# Mutations at the interface between an antibody Fv and a Cro/Cl family regulator

The target was a Cro/Cl family transcriptional regulator from Bacillota.

Target sequence: MLNHKMKIARMEKGYTQQQLAQKIGITRQTISLIEKGAYNPSLKLCMEICYELEKTLDQLFWIDKEGD

Starting Fv, numbered sequentially along each chain: VH: QVQLVQSGAEVKETGESLNISCKVSGNNFSDYVISWVRQMPGNGLEWMGRIFLISLRANYRPSFQGHVTISADKSTSTAYLQWRSLKASDTAMYYCARTPLEAVLNPRLLNNSIIWGQGTMVTVSS VL: EIVMTQSPLTLPVTPGAPASISCRSSQSVVNDDGDDALDWYLQKPGQSPQLLIYLASKRYSGVPDRFSGSGSGTDFTLKISRVEAEDVGVYYCMQSIMLADFGQGTRLEIK

Modelled complex:
Amino acid sequence: MLNHKMKIARMEKGYTQQQLAQKIGITRQTISLIEKGAYNPSLKLCMEICYELEKTLDQLFWIDKEGD
Amino acid sequence: QVQLVQSGAEVKETGESLNISCKVSGNNFSDYVISWVRQMPGNGLEWMGRIFLISLRANYRPSFQGHVTISADKSTSTAYLQWRSLKASDTAMYYCARTPLEAVLNPRLLNNSIIWGQGTMVTVSS
Amino acid sequence: EIVMTQSPLTLPVTPGAPASISCRSSQSVVNDDGDDALDWYLQKPGQSPQLLIYLASKRYSGVPDRFSGSGSGTDFTLKISRVEAEDVGVYYCMQSIMLADFGQGTRLEIK
Repeated sequence: MLNHKMKIARMEKGYTQQQLAQKIGITRQTISLIEKGAYNPSLKLCMEICYELEKTLDQLFWIDKEGD
Repeated sequence: QVQLVQSGAEVKETGESLNISCKVSGNNFSDYVISWVRQMPGNGLEWMGRIFLISLRANYRPSFQGHVTISADKSTSTAYLQWRSLKASDTAMYYCARTPLEAVLNPRLLNNSIIWGQGTMVTVSS
Repeated sequence: EIVMTQSPLTLPVTPGAPASISCRSSQSVVNDDGDDALDWYLQKPGQSPQLLIYLASKRYSGVPDRFSGSGSGTDFTLKISRVEAEDVGVYYCMQSIMLADFGQGTRLEIK
């Protein structure tokens, strides 16, 4: 699942994936995987992303529950 | 063809405030990003900044940061370019352009989806 | 900011002849997806800008196939295989990785 909310927040700050990765101290590839929904970040990493992007956890990482 | 409707030409003096507008066409206001482009007389195009209508947050080219404000109003489906205090160097044609948010997020989805305004001429005399 | 440098700045062309415009960026315009975020615009006299080419080589809908874009990284070219009178105007390259920067423009003239 693409994380459009995180990508939008990053773009609003004017950060490339590389620039955000550098500010948080992780790899650009990790940022890319998080935005693509291919990597499930730890709560600590989610909070660090939220602090840098000036957003809350629910603004960036809320996942709607789908019924099956 | 469809064109965004911008507010009319303005003749102002230095130090005055100004707010020019761009009516955002389309069904879902939040689905779009509005960009502003300046063209000084006899000069080329300059990208000024954009606003994400889903969040109402704007980015600016550094040279325009702090001099202009880009904003929008969902209730009127209108984007704005605003000055608190005009300078003579603000004399220019100003264009707005609408791009789908999905095409901003993934330019491979850009097809025939950009719509430009007709331009607003702003003349600032001292 | 990425400086976009176009060459030539004025391009007189005989009708029916080919035309070529160069754009060089001060740094790579490859975006997070690995695409070249390089666009070409035309502004005809008295008109709003119109997009011709995006992602270096993709033609925007409705653009004639005599227009083509090529290049990668920092060096890009717009080609017009056979210039027509309606092609007169100013051509701009623009990078759009995150913010955007236009080149200074190339004025195409019929001689």

All structures and outcomes described here were computed predictions, and none was confirmed by experiment.

## The light-chain loops and CDR-H2

The first variant combined light Asp32Thr in CDR-L1 with light Met98Asn in CDR-L3. Asp32 had formed a salt bridge with target Arg10 and rested against Gln17, while Met98 had lain across target Met11, Gly14 and Tyr15. The pair pushed predicted binding downward, and the starting sequence remained the working design. The variant could not be placed reliably on the target. Losing either the charge pair or the nonpolar contact may have been responsible.

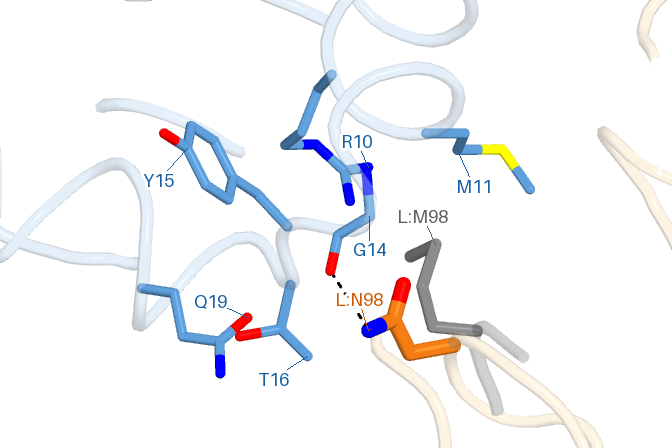
Light Met98Asn near target Met11, Gly14 and Tyr15, with the old side chain in gray, the new one in orange and target residues in blue. Each close-up shows one of several predicted models, with close polar atoms joined by dashes; a bond that most other predictions lack is treated as absent in the text.

Heavy Ser55Trp and Asn59Val were introduced together in CDR-H2. Ser55 had hydrogen-bonded to target Glu12, and Asn59 to the backbone of Met11 and Glu12. With these mutations, the modelled complex seemed more tightly bound, and both entered the working design. Trp55 spread over target Lys5, Ile8, Ala9, Glu12 and Lys55, whereas Val59 only grazed the surface. The broad indole probably buried enough of the target helix to outweigh the lost hydrogen bonds, although its contribution was not isolated.

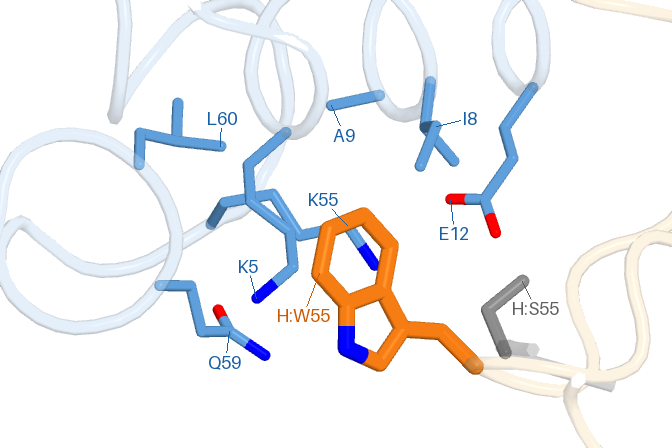
Heavy Ser55Trp beside target Lys5, Ile8, Ala9, Glu12 and Lys55.

Heavy Arg57His altered a residue that lay against target Glu12 and formed a salt bridge with Glu54, despite the like charge of nearby Lys55. This variant was predicted to bind less strongly than the working design and was dropped. Histidine kept the Glu12 contact but lost the bridge, and heavy Phe52 parted from target Met11. A shorter, largely neutral side chain was presumably a poor partner for the target's acidic groups.

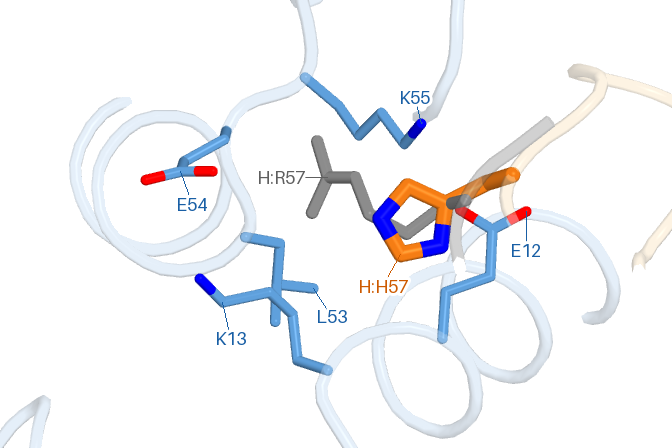
Heavy Arg57His near target Glu12, Glu54 and Lys55.

## CDR-H3 and the light-chain contacts

Heavy Leu105Ile in CDR-H3 was paired with light Lys58Asn in CDR-L2. Leu105 had sat against target His4, Lys7 and Ile8, with a backbone hydrogen bond to Lys7, while Lys58 had made no lasting contact. The mutations appeared to improve predicted binding, and both were carried forward. Ile105 preserved the hydrogen bond and now met His4, Lys7 and Met11, while Asn58 stayed clear of the target. A better fit against Met11 was the likelier explanation, though an indirect effect of Asn58 could not be excluded.

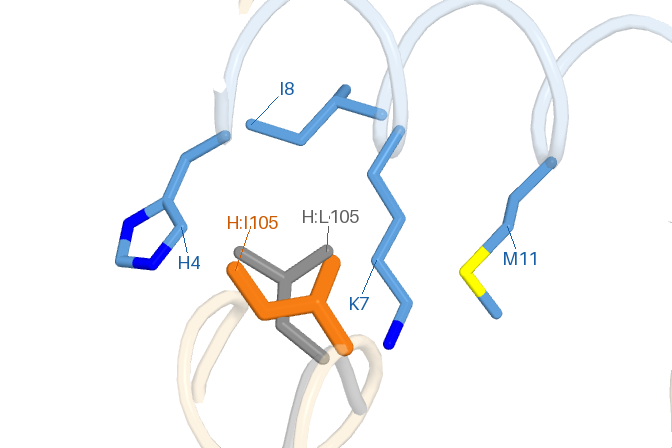
Heavy Leu105Ile among target His4, Lys7, Ile8 and Met11.

Light Asp32Ala removed the carboxylate that paired with target Arg10, at a residue that also hydrogen-bonded to the Gln17 backbone. The model indicated a weaker interface, so Asp32 was retained. Alanine scarcely reached Gln17, and both heavy Ile105 and light Met98 lost contact with target Met11. The aspartate therefore seemed to serve as a polar anchor that also held neighbouring loops in place.

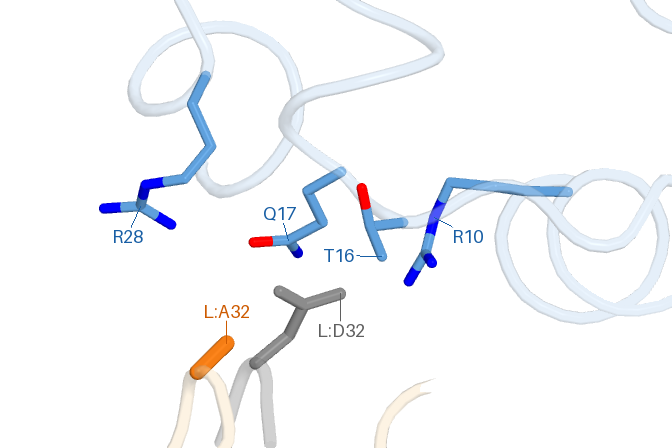
Light Asp32Ala near target Arg10 and Gln17.

Light Met98Ile changed the side chain covering target Met11 and the loop residues Gly14, Tyr15 and Thr16. The mutation moved predicted binding upward and joined the working design. Isoleucine touched the same residues, so the contacts alone did not explain the gain. Its branched, less flexible side chain may have filled the site with a smaller loss of conformational freedom.

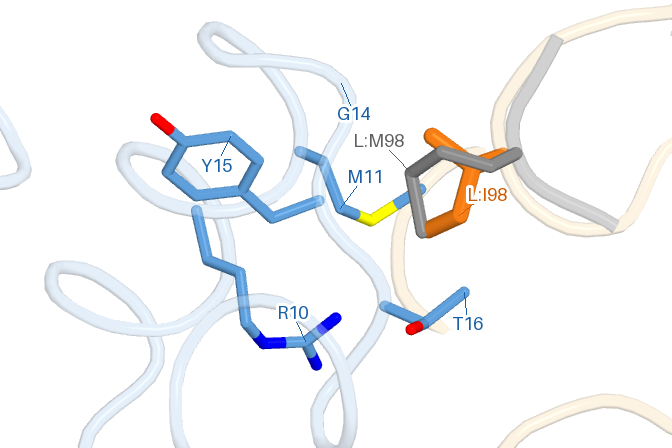
Light Met98Ile against target Met11, Gly14, Tyr15 and Thr16.

## The heavy chain along the target helix

Heavy Trp55Arg replaced the ring that covered target Lys5, Ile8, Ala9, Glu12 and Lys55. With arginine, the predicted complex seemed far more loosely bound, and the tryptophan was kept. Arg55 formed a salt bridge with Glu12 but brought a positive charge close to target Lys55, and neighbouring heavy Ile54 lost its hold on Lys5 and Ile8. An exposed charge pair was apparently a poor exchange for broad packing.

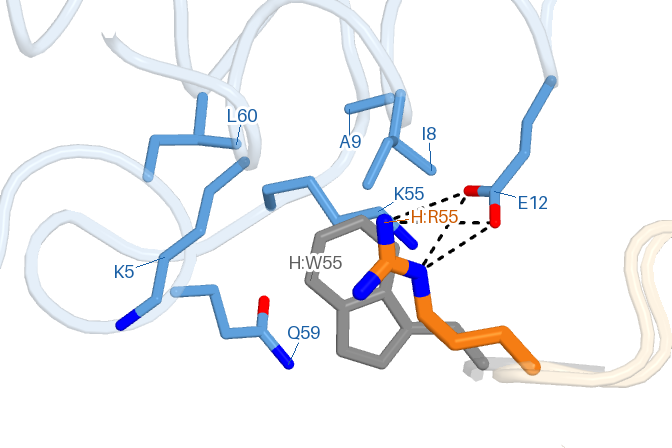
Heavy Trp55Arg near target Ile8, Glu12 and Lys55.

The next variant carried heavy Val59Leu and Leu101Ser. Val59 had skimmed the target from Met11 to Gly14, and Leu101, in CDR-H3, had leaned on Ile8. It was predicted to bind about as strongly as the working design, which was left unchanged. Leu59 settled against Gly14, while Ser101 hardly reached Ile8. Heavy Phe52 took up contact with Ile8 as Ile54 lost it, and heavy Arg50 gained a hydrogen bond to the target Met11 backbone. Either both positions were tolerant or the gains and losses cancelled.

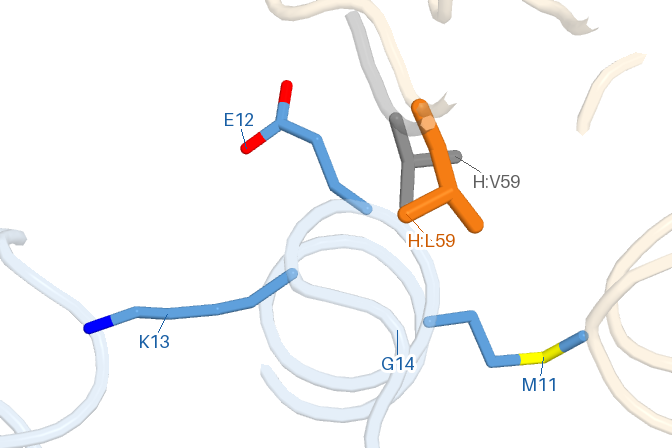
Heavy Val59Leu beside target Met11, Glu12, Lys13 and Gly14.

Heavy Phe52Asn and Val59Glu affected the ring resting on target Met11 and Glu12 and the valine at the edge of that patch. Together they appeared to impair predicted binding severely, and neither was adopted. No dependable binding geometry emerged. Asparagine would have removed an aromatic surface, and glutamate might have been repelled by target Glu12, but these effects could not be separated.

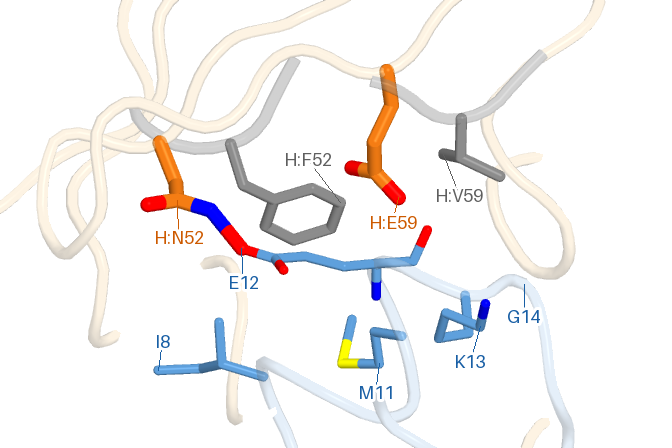
Heavy Phe52Asn and Val59Glu near target Met11, Glu12 and Gly14.

## The target loop and the charged contacts

Light Ile98Trp enlarged the residue lying across target Met11, Gly14, Tyr15 and Thr16. According to the model, this weakened the interface, and Ile98 stayed. Tryptophan hydrogen-bonded to the Gly14 backbone and touched Thr16, but no longer covered Met11 or Tyr15. A salt bridge between light Asp33 and target Lys7 also disappeared, as did the contact of heavy Ile105 with Met11. The ring was probably too bulky for this site.

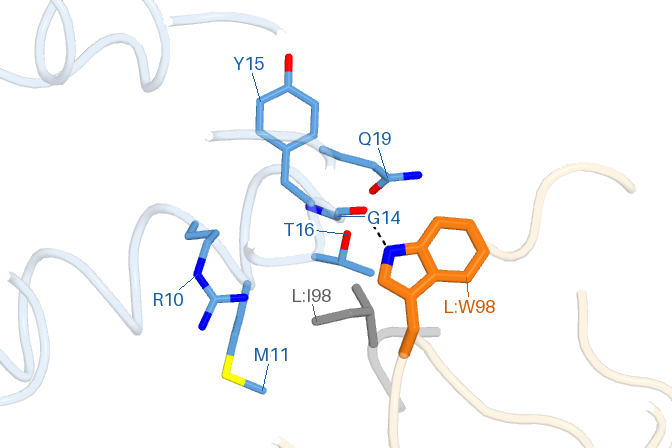
Light Ile98Trp near target Met11, Gly14, Tyr15 and Thr16.

Heavy Trp55Tyr was combined with the reversion light Ile98Met, altering both the ring that stretched from target Lys5 to Lys55 and the residue over the Gly14 loop. The combination drove predicted binding sharply downward and was discarded. Tyr55 reached only Ile8 and Glu12, Met98 missed Thr16, and heavy Ile54 and Ile105 both lost contacts. Methionine had already compared unfavorably with isoleucine, and the smaller aromatic ring probably added to the loss.

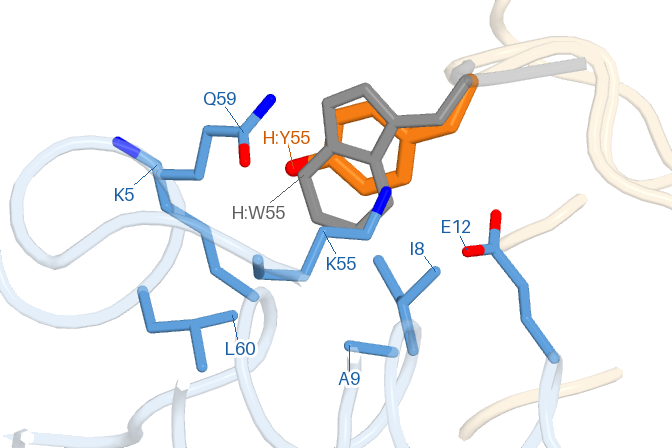
Heavy Trp55Tyr near target Lys5, Ile8, Glu12 and Lys55.

Heavy Val59Phe and light Asp32Lys changed, respectively, a marginal contact near target Gly14 and the partner of target Arg10 and Gln17. With both present, the modelled complex seemed much more loosely bound, and the working design stood. The model found no convincing placement for this variant. Lysine would have turned attraction to Arg10 into repulsion, consistent with the earlier losses at light position 32, although crowding by Phe59 may have contributed.

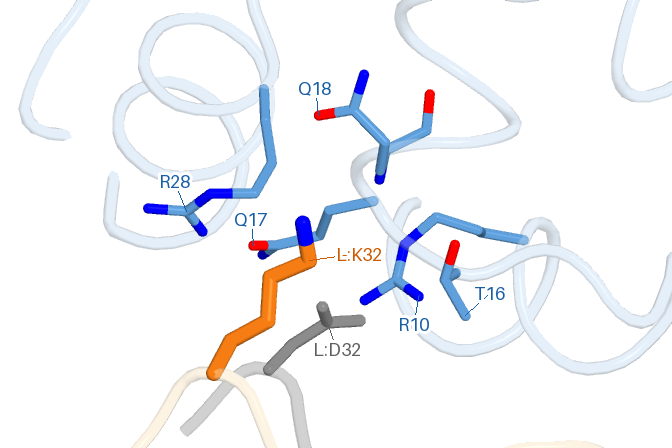
Light Asp32Lys near target Arg10 and Gln17, with the variant superimposed on the working design's pose.

Heavy Arg57Asp was tested with heavy Leu101Lys. Arg57 had bridged to target Glu54 and touched Glu12, close to Lys13 and Lys55, while Leu101 had contacted Ile8. The variant was expected to bind far less strongly than the working design and was set aside. Asp57 paired with target Lys55 but lost Glu54 and placed its negative charge beside Glu12. Lys101 still touched Ile8. As with histidine, the result suggested that position 57 was best matched to the target's acidic residues, though a charge beside nonpolar Ile8 may also have been costly.

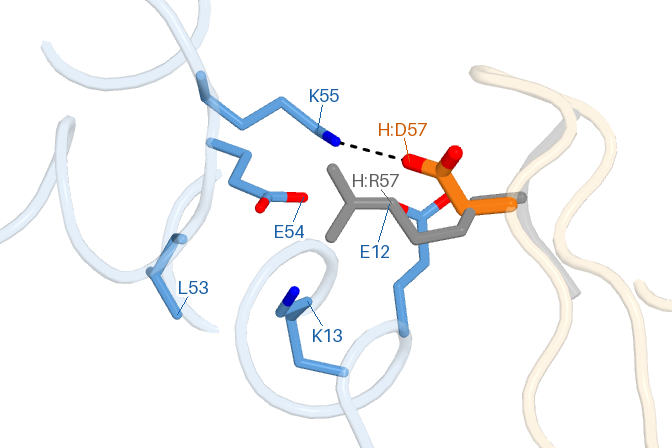
Heavy Arg57Asp among target Glu12, Lys13, Glu54 and Lys55.

## Heavy position 55 and its surroundings

Heavy Ser30Thr, at a CDR-H1 position with no persistent target contact, accompanied heavy Trp55Tyr on the patch around target Ile8 and Glu12. These mutations appeared to reduce predicted binding greatly and were not kept. Thr30 remained away from the target. Tyr55 again failed to cover Lys5, Ala9 and Lys55, and heavy Ile54 again separated from Lys5 and Ile8. The recurrence with a different partner mutation pointed to tyrosine as the main cause.

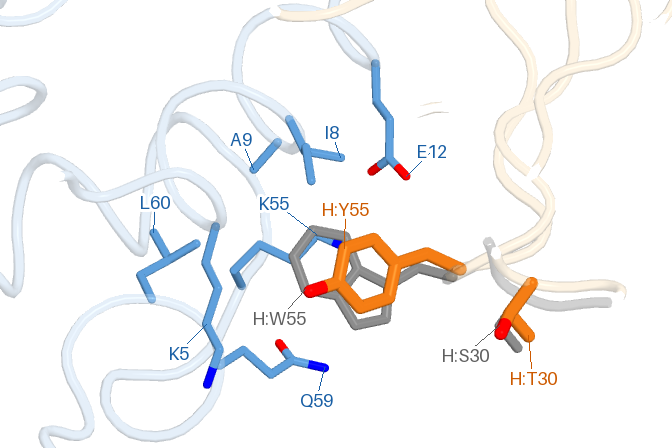
Heavy Trp55Tyr and Ser30Thr, shown with target Lys5, Ile8, Ala9, Glu12 and Lys55.

Heavy Trp55Ser and Val59Asn restored the starting residues in place of the indole on the target helix and the lightly engaged valine. The model reported a weaker interface, and the reversions were rejected. The original hydrogen bonds to target Glu12 and to the backbone of Met11 and Glu12 returned, but heavy Ile54 lost Lys5 and Ile8. Packing again seemed more valuable here than hydrogen bonding.

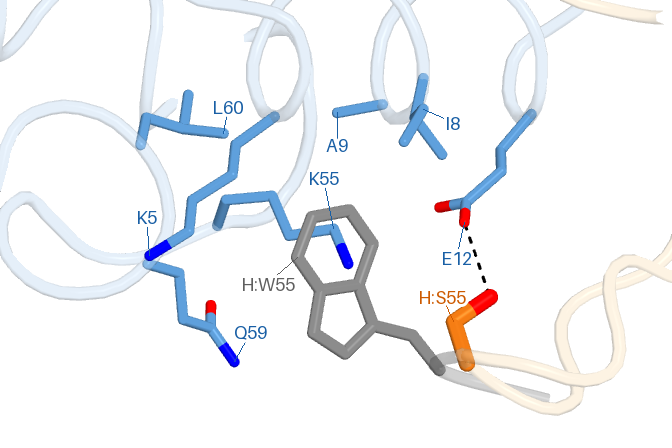
Heavy Trp55Ser near target Lys5, Ile8 and Glu12.

Heavy Trp55Gly, together with light Ile98Met, removed the side chain over target Ile8 and Glu12 and changed the one over Met11 and the adjoining loop. This lowered predicted binding, and neither mutation was retained. Met98 kept the isoleucine's contacts, but Gly55 only brushed Glu12, and heavy Ile54 again disengaged. The decline was milder than with tyrosine or arginine, so lost packing could not be the whole explanation at position 55. An ill-fitting large residue may have cost more than an empty space.

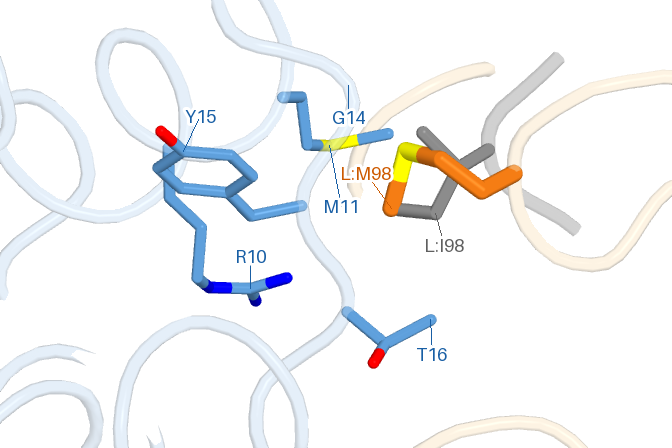
Light Ile98Met against target Met11, Gly14, Tyr15 and Thr16.

Heavy Phe52Val and Trp55His shrank both of the CDR-H2 rings that met target Glu12, one also covering Met11 and the other Ile8. With this pair, the predicted complex seemed far more loosely bound, and the working design was unchanged. The binding geometry was too uncertain for contacts to be assigned. The combined loss of aromatic surface was a plausible cause, but neither mutation could be singled out.

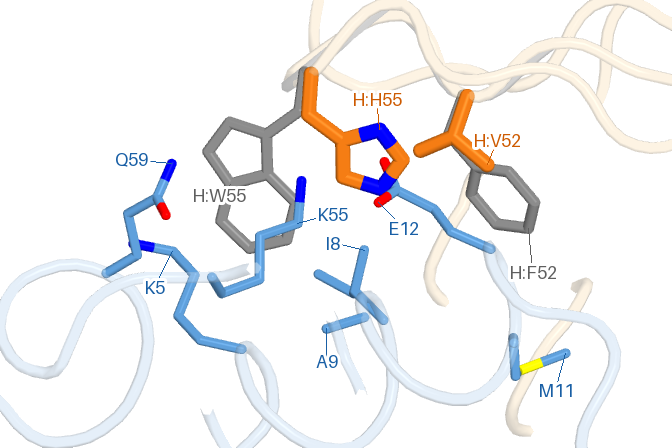
Heavy Phe52Val and Trp55His near target Ile8, Met11 and Glu12, with the variant superimposed on the working design's pose.

## The interface as a whole

The best design carried heavy Ser55Trp, Asn59Val and Leu105Ile with light Lys58Asn and Met98Ile. It was predicted to bind far better than the starting Fv, and its interface was modelled with confidence.

Final sequence: VH: QVQLVQSGAEVKETGESLNISCKVSGNNFSDYVISWVRQMPGNGLEWMGRIFLIWLRAVYRPSFQGHVTISADKSTSTAYLQWRSLKASDTAMYYCARTPLEAVINPRLLNNSIIWGQGTMVTVSS VL: EIVMTQSPLTLPVTPGAPASISCRSSQSVVNDDGDDALDWYLQKPGQSPQLLIYLASNRYSGVPDRFSGSGSGTDFTLKISRVEAEDVGVYYCMQSIILADFGQGTRLEIK

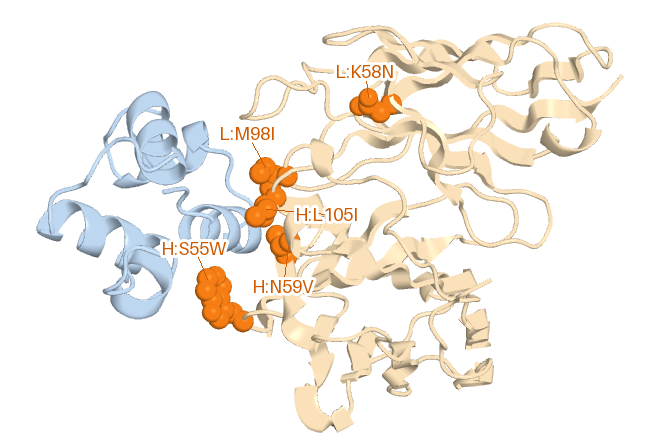
The final complex, with the target in pale blue, the binder in pale orange and side chains that differ from the start as orange spheres.

The predictions favored close, largely nonpolar coverage of the target from His4 to Thr16. Tryptophan was preferred at heavy 55, where it spanned the helix and appeared to help heavy Ile54 engage Lys5 and Ile8. Isoleucine suited light 98, over Met11 and the Gly14 loop, and probably heavy 105, which in the final model touched His4, Lys7, Ile8 and Met11. Heavy Phe52 seemed worth preserving, although it was never mutated alone. Heavy 59 and 101 looked more permissive, accepting leucine and serine together.

Around this core, the predictions favored complementary charges: light Asp32 against target Arg10, heavy Arg57 against Glu54 and, though it was never varied, light Asp33 against Lys7. They disfavored removing or reversing the charge at light 32 or heavy 57, placing a bulky ring at light 98, and trading the packing of heavy Trp55 for a smaller ring, a hydrogen bond or a salt bridge.